# Design review: an antibody Fv against a Clostridia glutaredoxin-related protein

Target, glutaredoxin-related protein from Clostridia: MIKIYGMPTCPYCDYVHEQIKGREDEFEYINIGENIRNMGAFTRLRDTNPAFDHCKEIGDVGIPAFVFEDGRVSIDPADAGLIEYGTPGACSIDDHKNGRKGC

Starting Fv, numbered sequentially along each chain: VH: EVQLVQSGAEVKKPGESLKISCKGSGYTFTKYAIGWVRQMPGKGLEWMGIIFPKISFARYSPSFQGQVTISADKSISTAYLQWSSLKASDTAMYYCARNSGVTKAEYEVQYWGQGTLVTVSS VL: QSVLTQPPSVSGAPGQRVTISCTGSSSNIGIRFDVHWYQQLPGTAPKLLIYGNNNRPSGVPDRFSGSKSGTSASLAITGLQSEDEADYYCQSLDYSASGPVFGGGTKLTVL

Predicted starting complex, target first:
């Protein structure tokens, strides 16, 4: 069972949540906004796992996050067999500031 | 350049159906979401909902759930906002807007359509 | 009654500094959701002015700045100009609304 840490107000979390409907035997969705225990579990994961290093640099929360049965952690839905949003080639703030085409 | 071009103004009667459109160009349509925003005459901005065209997933603000249908046709890079039965209170300006693509956890919208004025009166 | 509360109007003279507040709660700004700001000039579509609390998109002058503290955010406009006369909206995600919400809007008048 893959654990997904997310929050219903997060657009990308909702995008991922839609894909797991009817697949509750493969995925467990953990709402980090629901209670302090879920938020605490996510915070400890984020603070100790190198999968979140880039998120910490840019100030992103790092959700949705995927925790595999073997303990691996990823923030990439493709690693869990799900469809990514806005990648590859998603525009960054720097791309907008620098006027990159396609943004 | 990124552009969102909306369909023209509509004058309708209560009870009629309506589907307005928002065509995106200058970017890969399926890599971004399109939000819809209502502005009633003399009022502020109201978030209606959003569509993720890549998987045809629409999500609605609670006030608009069941009141409108948001859809997209990715083959022609177009999002839609649709009513099955218009009310006079649906009279408003309707904007489509594309998210910036900068964050995955937030809904800031950067590129806006020109708006579609919908007038519903007897 | 907007989830995000803004003053209905503010005014200032050319060259002055004005601020526009956006007051939220623990279900939005207070749970560390970012605040975004939009400018709507009369008769036009809104324009993204500030994103992620304090970042300016390309083309927005540095006399516009944003800040966030606790459950509130503020947009500051320095060197006020007549073309700044517009409506301004804050936006944040709100957990109770399960998505983004706009503030009620603030009409800025340049005297």

All structures and binding changes here are computational predictions, not measurements.

## 1. Heavy F57V

Heavy F57V, in CDR-H2, is expected to reduce affinity. The phenylalanine lies against Asp14, Tyr15 and Glu18 on a target helix, a span that valine is probably too short to cover. The variant cannot be placed reliably, and the starting design stays.

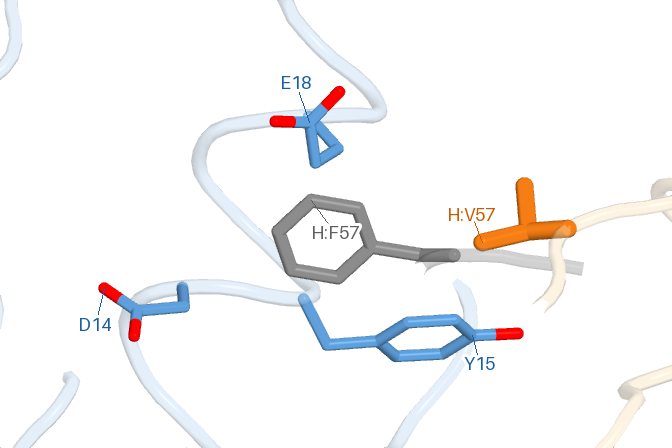
Heavy F57V is shown with the old side chain gray, the new one orange, and target Asp14, Tyr15 and Glu18 blue. Here and below, any dashes link polar atoms that lie close in one sampled model; the text follows the consensus of the predictions, so the two can differ.

## 2. Heavy I55V and Y111N

Predicted binding is weaker with heavy I55V and Y111N. Heavy Ile55 in CDR-H2 contacts target Tyr15, Glu18, Gln19 and Ile83, while heavy Tyr111 in CDR-H3 has no consistent partner on the target. The variant's pose is uncertain, so neither edit can be blamed alone, and both are dropped.

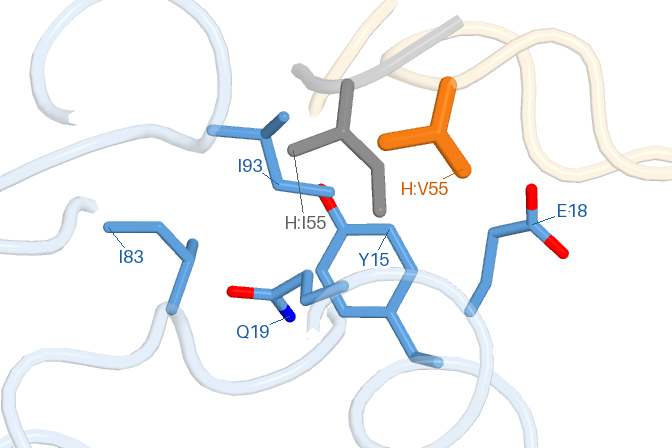
Heavy I55V appears beside target Tyr15, Glu18, Gln19 and Ile83.

## 3. Light R32G and D34A

Light R32G and D34A, in CDR-L1, are expected to enhance affinity greatly. Neither original residue steadily engages the target, and the new glycine and alanine only graze target Val61 and Gly59, respectively.

Elsewhere, heavy Gly101 gains a backbone hydrogen bond with target Thr87, heavy Tyr32 meets target Gly86, and heavy Ile50 meets target Pro11, although light Tyr95 leaves target Thr9. Trimming these charged side chains may let the whole Fv settle better. The pair is carried forward, with neither edit's share known.

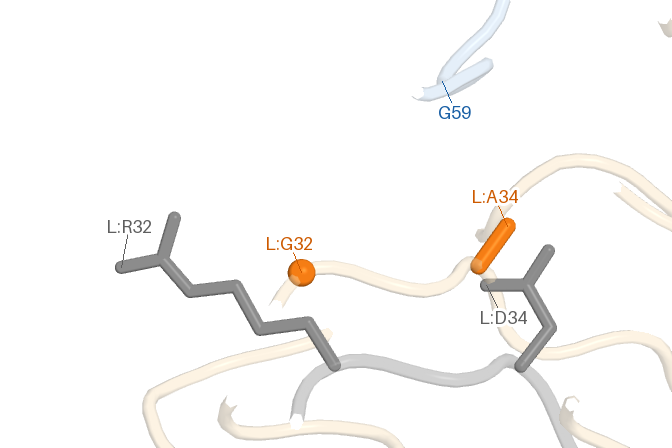
Light R32G and D34A are shown near target Gly59.

## 4. Heavy I55M and light Y95F

Against the new best design so far, heavy I55M with light Y95F is expected to hurt badly. Beforehand, heavy Ile55 touches target Tyr15 and Glu18, and light Tyr95 in CDR-L3 touches target Met7. Both edits look conservative, and with no dependable pose the loss is unexplained. Neither is kept.

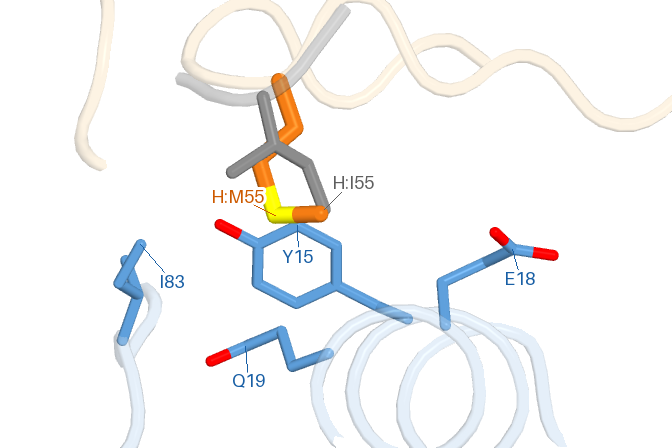
Heavy I55M is drawn with target Tyr15, Glu18, Gln19 and Ile83.

## 5. Heavy A105K

Heavy A105K, in CDR-H3, makes predicted binding much weaker. The alanine's backbone forms hydrogen bonds with target Asp60 and Ile63. Lysine still touches target Val61 and Ile63 but loses those bonds, and the bond from heavy Gly101 to target Thr87 also goes. The long side chain probably displaces the loop, so alanine stays.

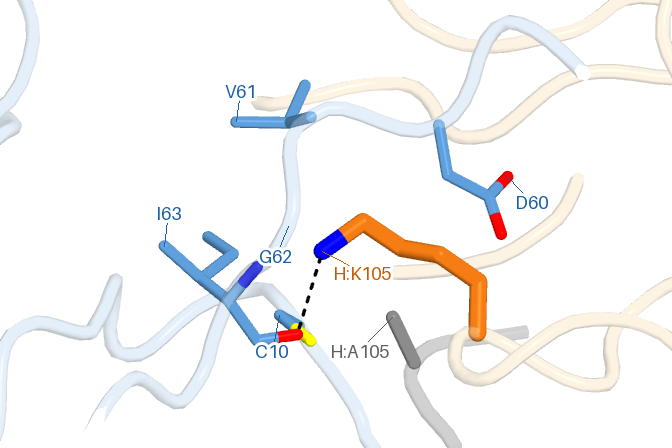
Heavy A105K sits among target Cys10, Asp60, Val61, Gly62 and Ile63.

## 6. Light N55Y

Light N55Y, in CDR-L2, is expected to hurt. Asparagine hydrogen-bonds to the backbone of target Ile58, whereas tyrosine bonds to that of target Glu57 and rests against both. Meanwhile, CDR-H3 loses contacts with target Thr87, Ser92 and Ile93, suggesting that fitting the ring disturbs the heavy chain. The edit is dropped.

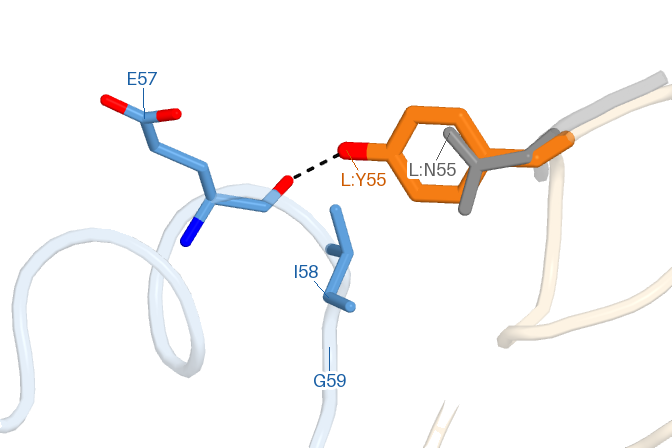
Light N55Y is shown with target Glu57, Ile58 and Gly59.

## 7. Heavy I55R

A large drop in affinity is predicted for heavy I55R. Isoleucine rests on target Tyr15 and Glu18, and the arginine variant has no trustworthy pose. Despite the nearby glutamate, this site seems to favor isoleucine's nonpolar shape over a positive charge, and isoleucine remains.

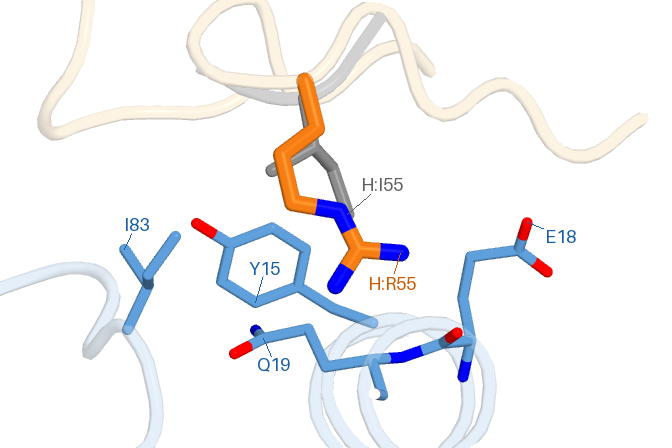
Heavy I55R is overlaid on the earlier design's pose beside target Tyr15, Glu18, Gln19 and Ile83.

## 8. Heavy Q110Y

Heavy Q110Y, in CDR-H3, is expected to help. Both residues contact target Ile93, but a ring plausibly covers that nonpolar side chain better than an amide does. Heavy Val102 also reaches target Cys91, and the heavy Lys104 backbone bonds to target Tyr85, while heavy Tyr107 leaves target Pro11. This becomes the best design so far.

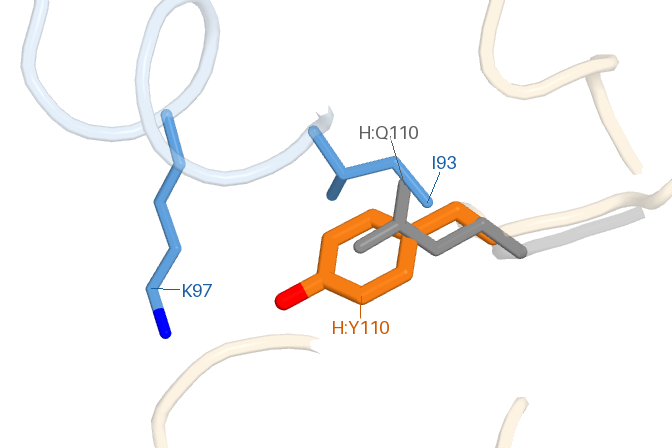
Heavy Q110Y appears beside target Ile93 and Lys97.

## 9. Heavy N99Y

With heavy N99Y in CDR-H3, predicted binding is far weaker. The edit trades a hydrogen bond to target Tyr12 for packing against target Tyr85. Heavy Ala33 also gains contact with that residue, but CDR-H2 loses contacts with target Pro11 and Tyr12. The added bulk apparently costs more than it brings, so asparagine is retained.

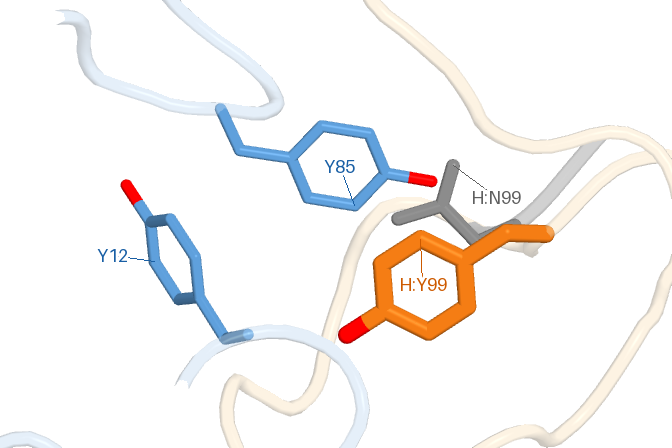
Heavy N99Y is drawn with target Tyr12 and Tyr85.

## 10. Heavy Y32H and A105V

Together, heavy Y32H and A105V are expected to reduce affinity. In CDR-H1, histidine preserves the contact with target Gly86. Valine adds contacts with target Cys10 and Val61 but, like lysine before it, loses the backbone bond with target Ile63. Crowding is plausible, though the histidine may contribute. Neither edit is kept.

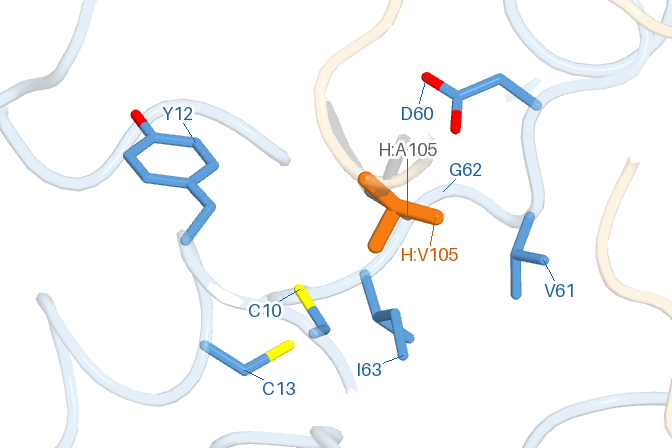
Heavy A105V sits among target Cys10, Asp60, Val61 and Ile63.

## 11. Heavy R59Y

Heavy R59Y, in CDR-H2, is expected to hurt severely. Arginine forms a salt bridge with target Asp14, which the neutral tyrosine hardly reaches. Losing that charge pairing is the likely cause, and arginine stays.

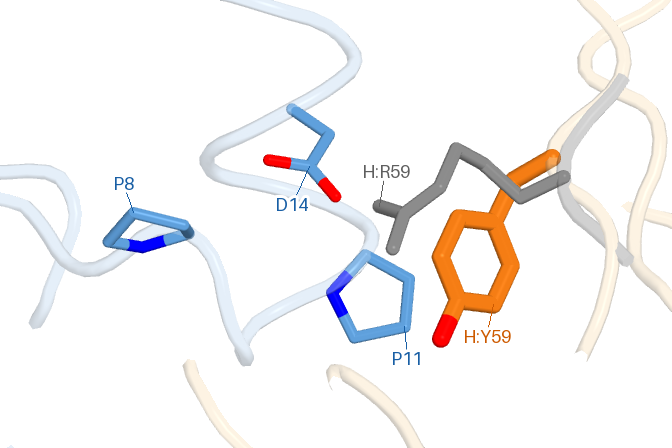
Heavy R59Y is shown with target Pro8, Pro11 and Asp14.

## 12. Heavy Y32T and F57Y

Heavy Y32T with F57Y weakens predicted binding. Threonine only brushes target Gly86, where the original ring rested, and heavy Tyr57 keeps target Asp14 and Glu18 but loses Tyr15. Either loss could matter, and new contacts with target Asp60, Ile93 and Lys97 apparently do not compensate. The pair is set aside.

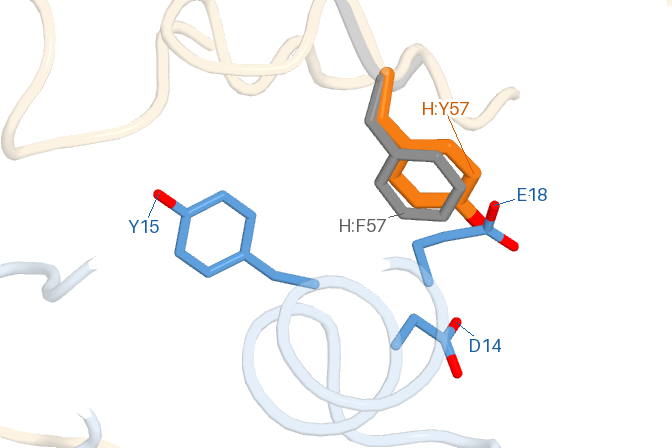
Heavy F57Y appears beside target Asp14, Tyr15 and Glu18.

## 13. Heavy Y32H and I55R

Predicted binding is much weaker with heavy Y32H and I55R. The original residues touch target Gly86 and Tyr15, respectively, and the variant's placement is unresolved. Since heavy I55R alone carries a large predicted penalty, it probably accounts for much of this one. Both edits are discarded.

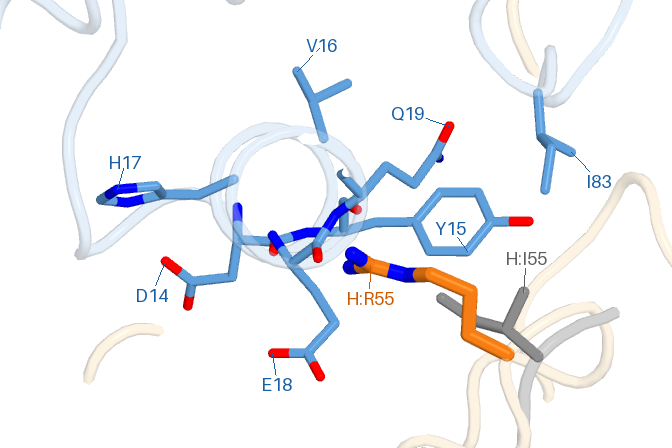
Heavy I55R is overlaid on the earlier design's pose near target Tyr15, Glu18, Gln19 and Ile83.

## 14. Heavy G101Q

Heavy G101Q, in CDR-H3, is expected to reduce affinity. Glycine bonds to target Thr87 through its own backbone. Glutamine instead uses its side chain to reach the target backbone at Tyr85 and Thr87, while its main chain pairs with target Gly89. Other heavy residues lose contacts with target Tyr12, Gly86 and Cys91, suggesting a poorer overall fit despite the new bonds. Glycine remains.

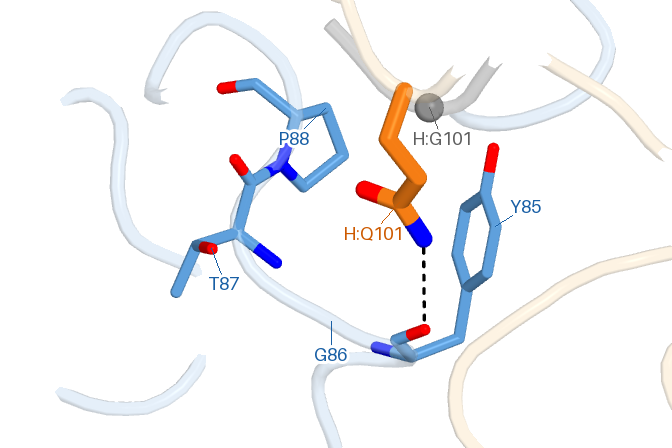
Heavy G101Q is drawn with target Tyr85, Gly86, Thr87 and Pro88.

## 15. Heavy G101L and Y110Q

Combining heavy G101L and Y110Q is expected to reduce affinity sharply. Leucine lies against target Tyr85 and Gly86 without glycine's bonds to Thr87. Heavy Gln110 bonds to target His96 and gives up Ile93. Both edits may contribute, since one reverses an earlier predicted gain, and neither is kept.

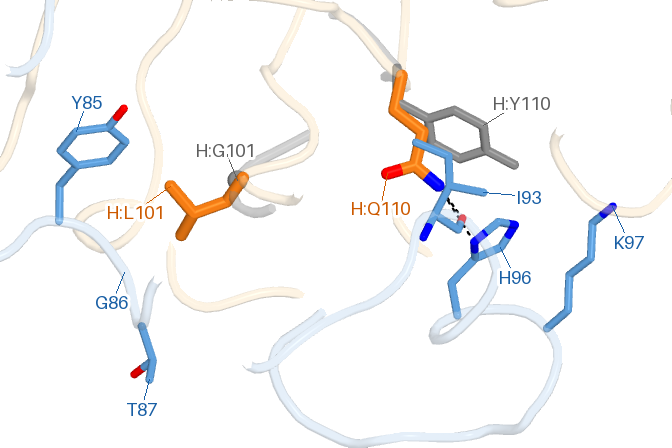
Heavy G101L and Y110Q are shown with target Tyr85, Gly86, Thr87, Ile93 and His96.

## 16. Light P100I

Predicted binding is stronger with light P100I in CDR-L3. Proline only skims target Pro11, whereas isoleucine sits against it, probably filling a nonpolar gap. Light Ile31 also gains target Met39, while light Phe33 loses target Thr9. The edit joins the best design so far.

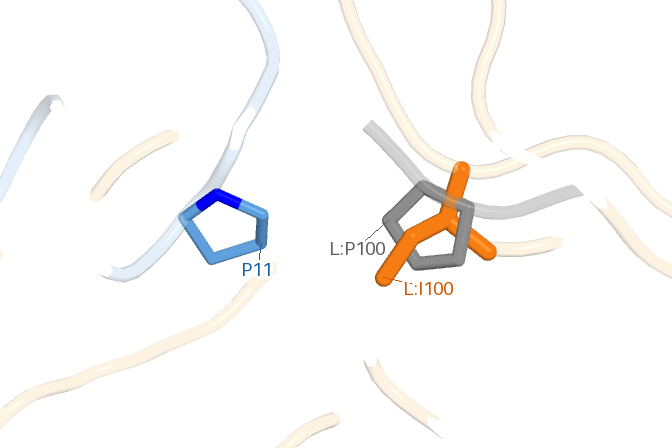
Light P100I appears beside target Pro11.

## 17. Heavy S100R

Heavy S100R, in CDR-H3, is expected to hurt. Serine touches target Ile93, but arginine finds no lasting partner, and neighboring heavy Gly101 loses its bonds to target Thr87. The larger residue seems to unseat this stretch of loop, so serine stays.

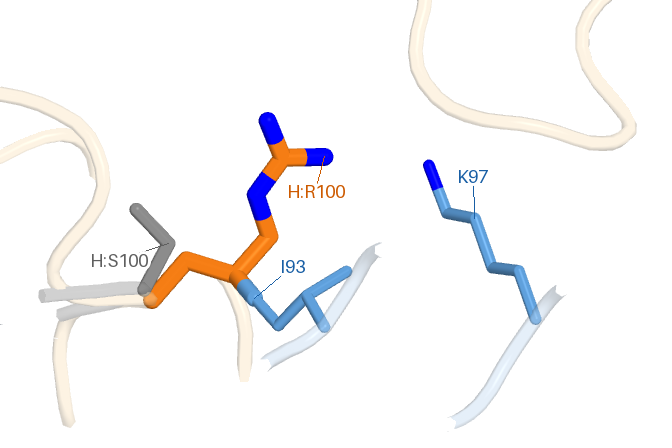
Heavy S100R is drawn with target Ile93 and Lys97.

## 18. Heavy R59S and V102L

Heavy R59S and V102L together give weaker predicted binding. Serine replaces the salt bridge to target Asp14 with a hydrogen bond. In CDR-H3, leucine keeps target Cys91 and Ser92 but loses Ile93. The result fits a preference for charge at heavy position 59, although the edits cannot be separated. Neither is adopted.

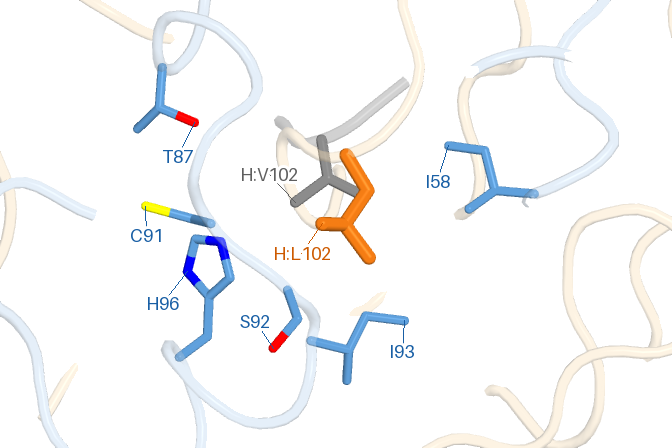
Heavy V102L sits near target Cys91, Ser92 and Ile93.

## What the predictions favor

The best design overall carries light R32G, D34A and P100I with heavy Q110Y. Its modelled interface is confident, and its predicted binding is far stronger than that of the start.

Final sequence: VH: EVQLVQSGAEVKKPGESLKISCKGSGYTFTKYAIGWVRQMPGKGLEWMGIIFPKISFARYSPSFQGQVTISADKSISTAYLQWSSLKASDTAMYYCARNSGVTKAEYEVYYWGQGTLVTVSS VL: QSVLTQPPSVSGAPGQRVTISCTGSSSNIGIGFAVHWYQQLPGTAPKLLIYGNNNRPSGVPDRFSGSKSGTSASLAITGLQSEDEADYYCQSLDYSASGIVFGGGTKLTVL

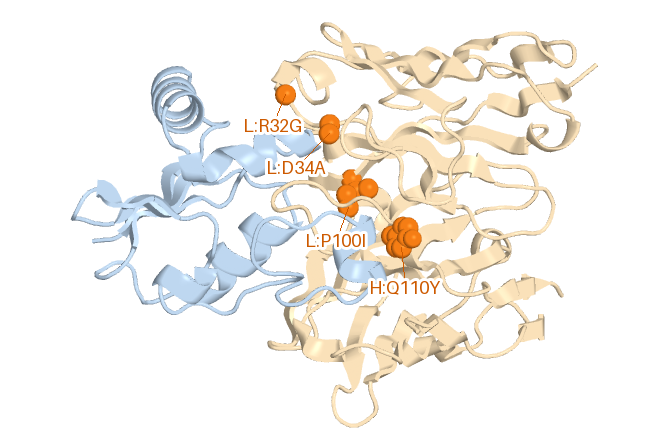
The final complex shows the target in pale blue, the binder in pale orange, and side chains that differ from the start as orange spheres.

Along the target helix from Pro11 to Glu18, the predictions favor well-fitted nonpolar side chains: heavy Ile55 and Phe57 against target Tyr15 and Glu18, and light Ile100 against target Pro11. Heavy Arg59 supplies the positive charge for target Asp14.

In CDR-H3 they favor small residues at heavy Ser100, Gly101 and Ala105, which appear to let the loop's backbone bond with target Thr87, Asp60 and Ile63. They also prefer asparagine to tyrosine at heavy position 99, and an aromatic ring at heavy position 110 against target Ile93. On the light chain, they favor the small, neutral pair Gly32 and Ala34, with Asn55 bonding to the backbone of target Ile58.

The predictions argue against adding bulk at those small positions, placing arginine at heavy position 55, or removing the salt bridge. New local contacts tend not to help when they come at the cost of the CDR-H3 backbone hydrogen bonds.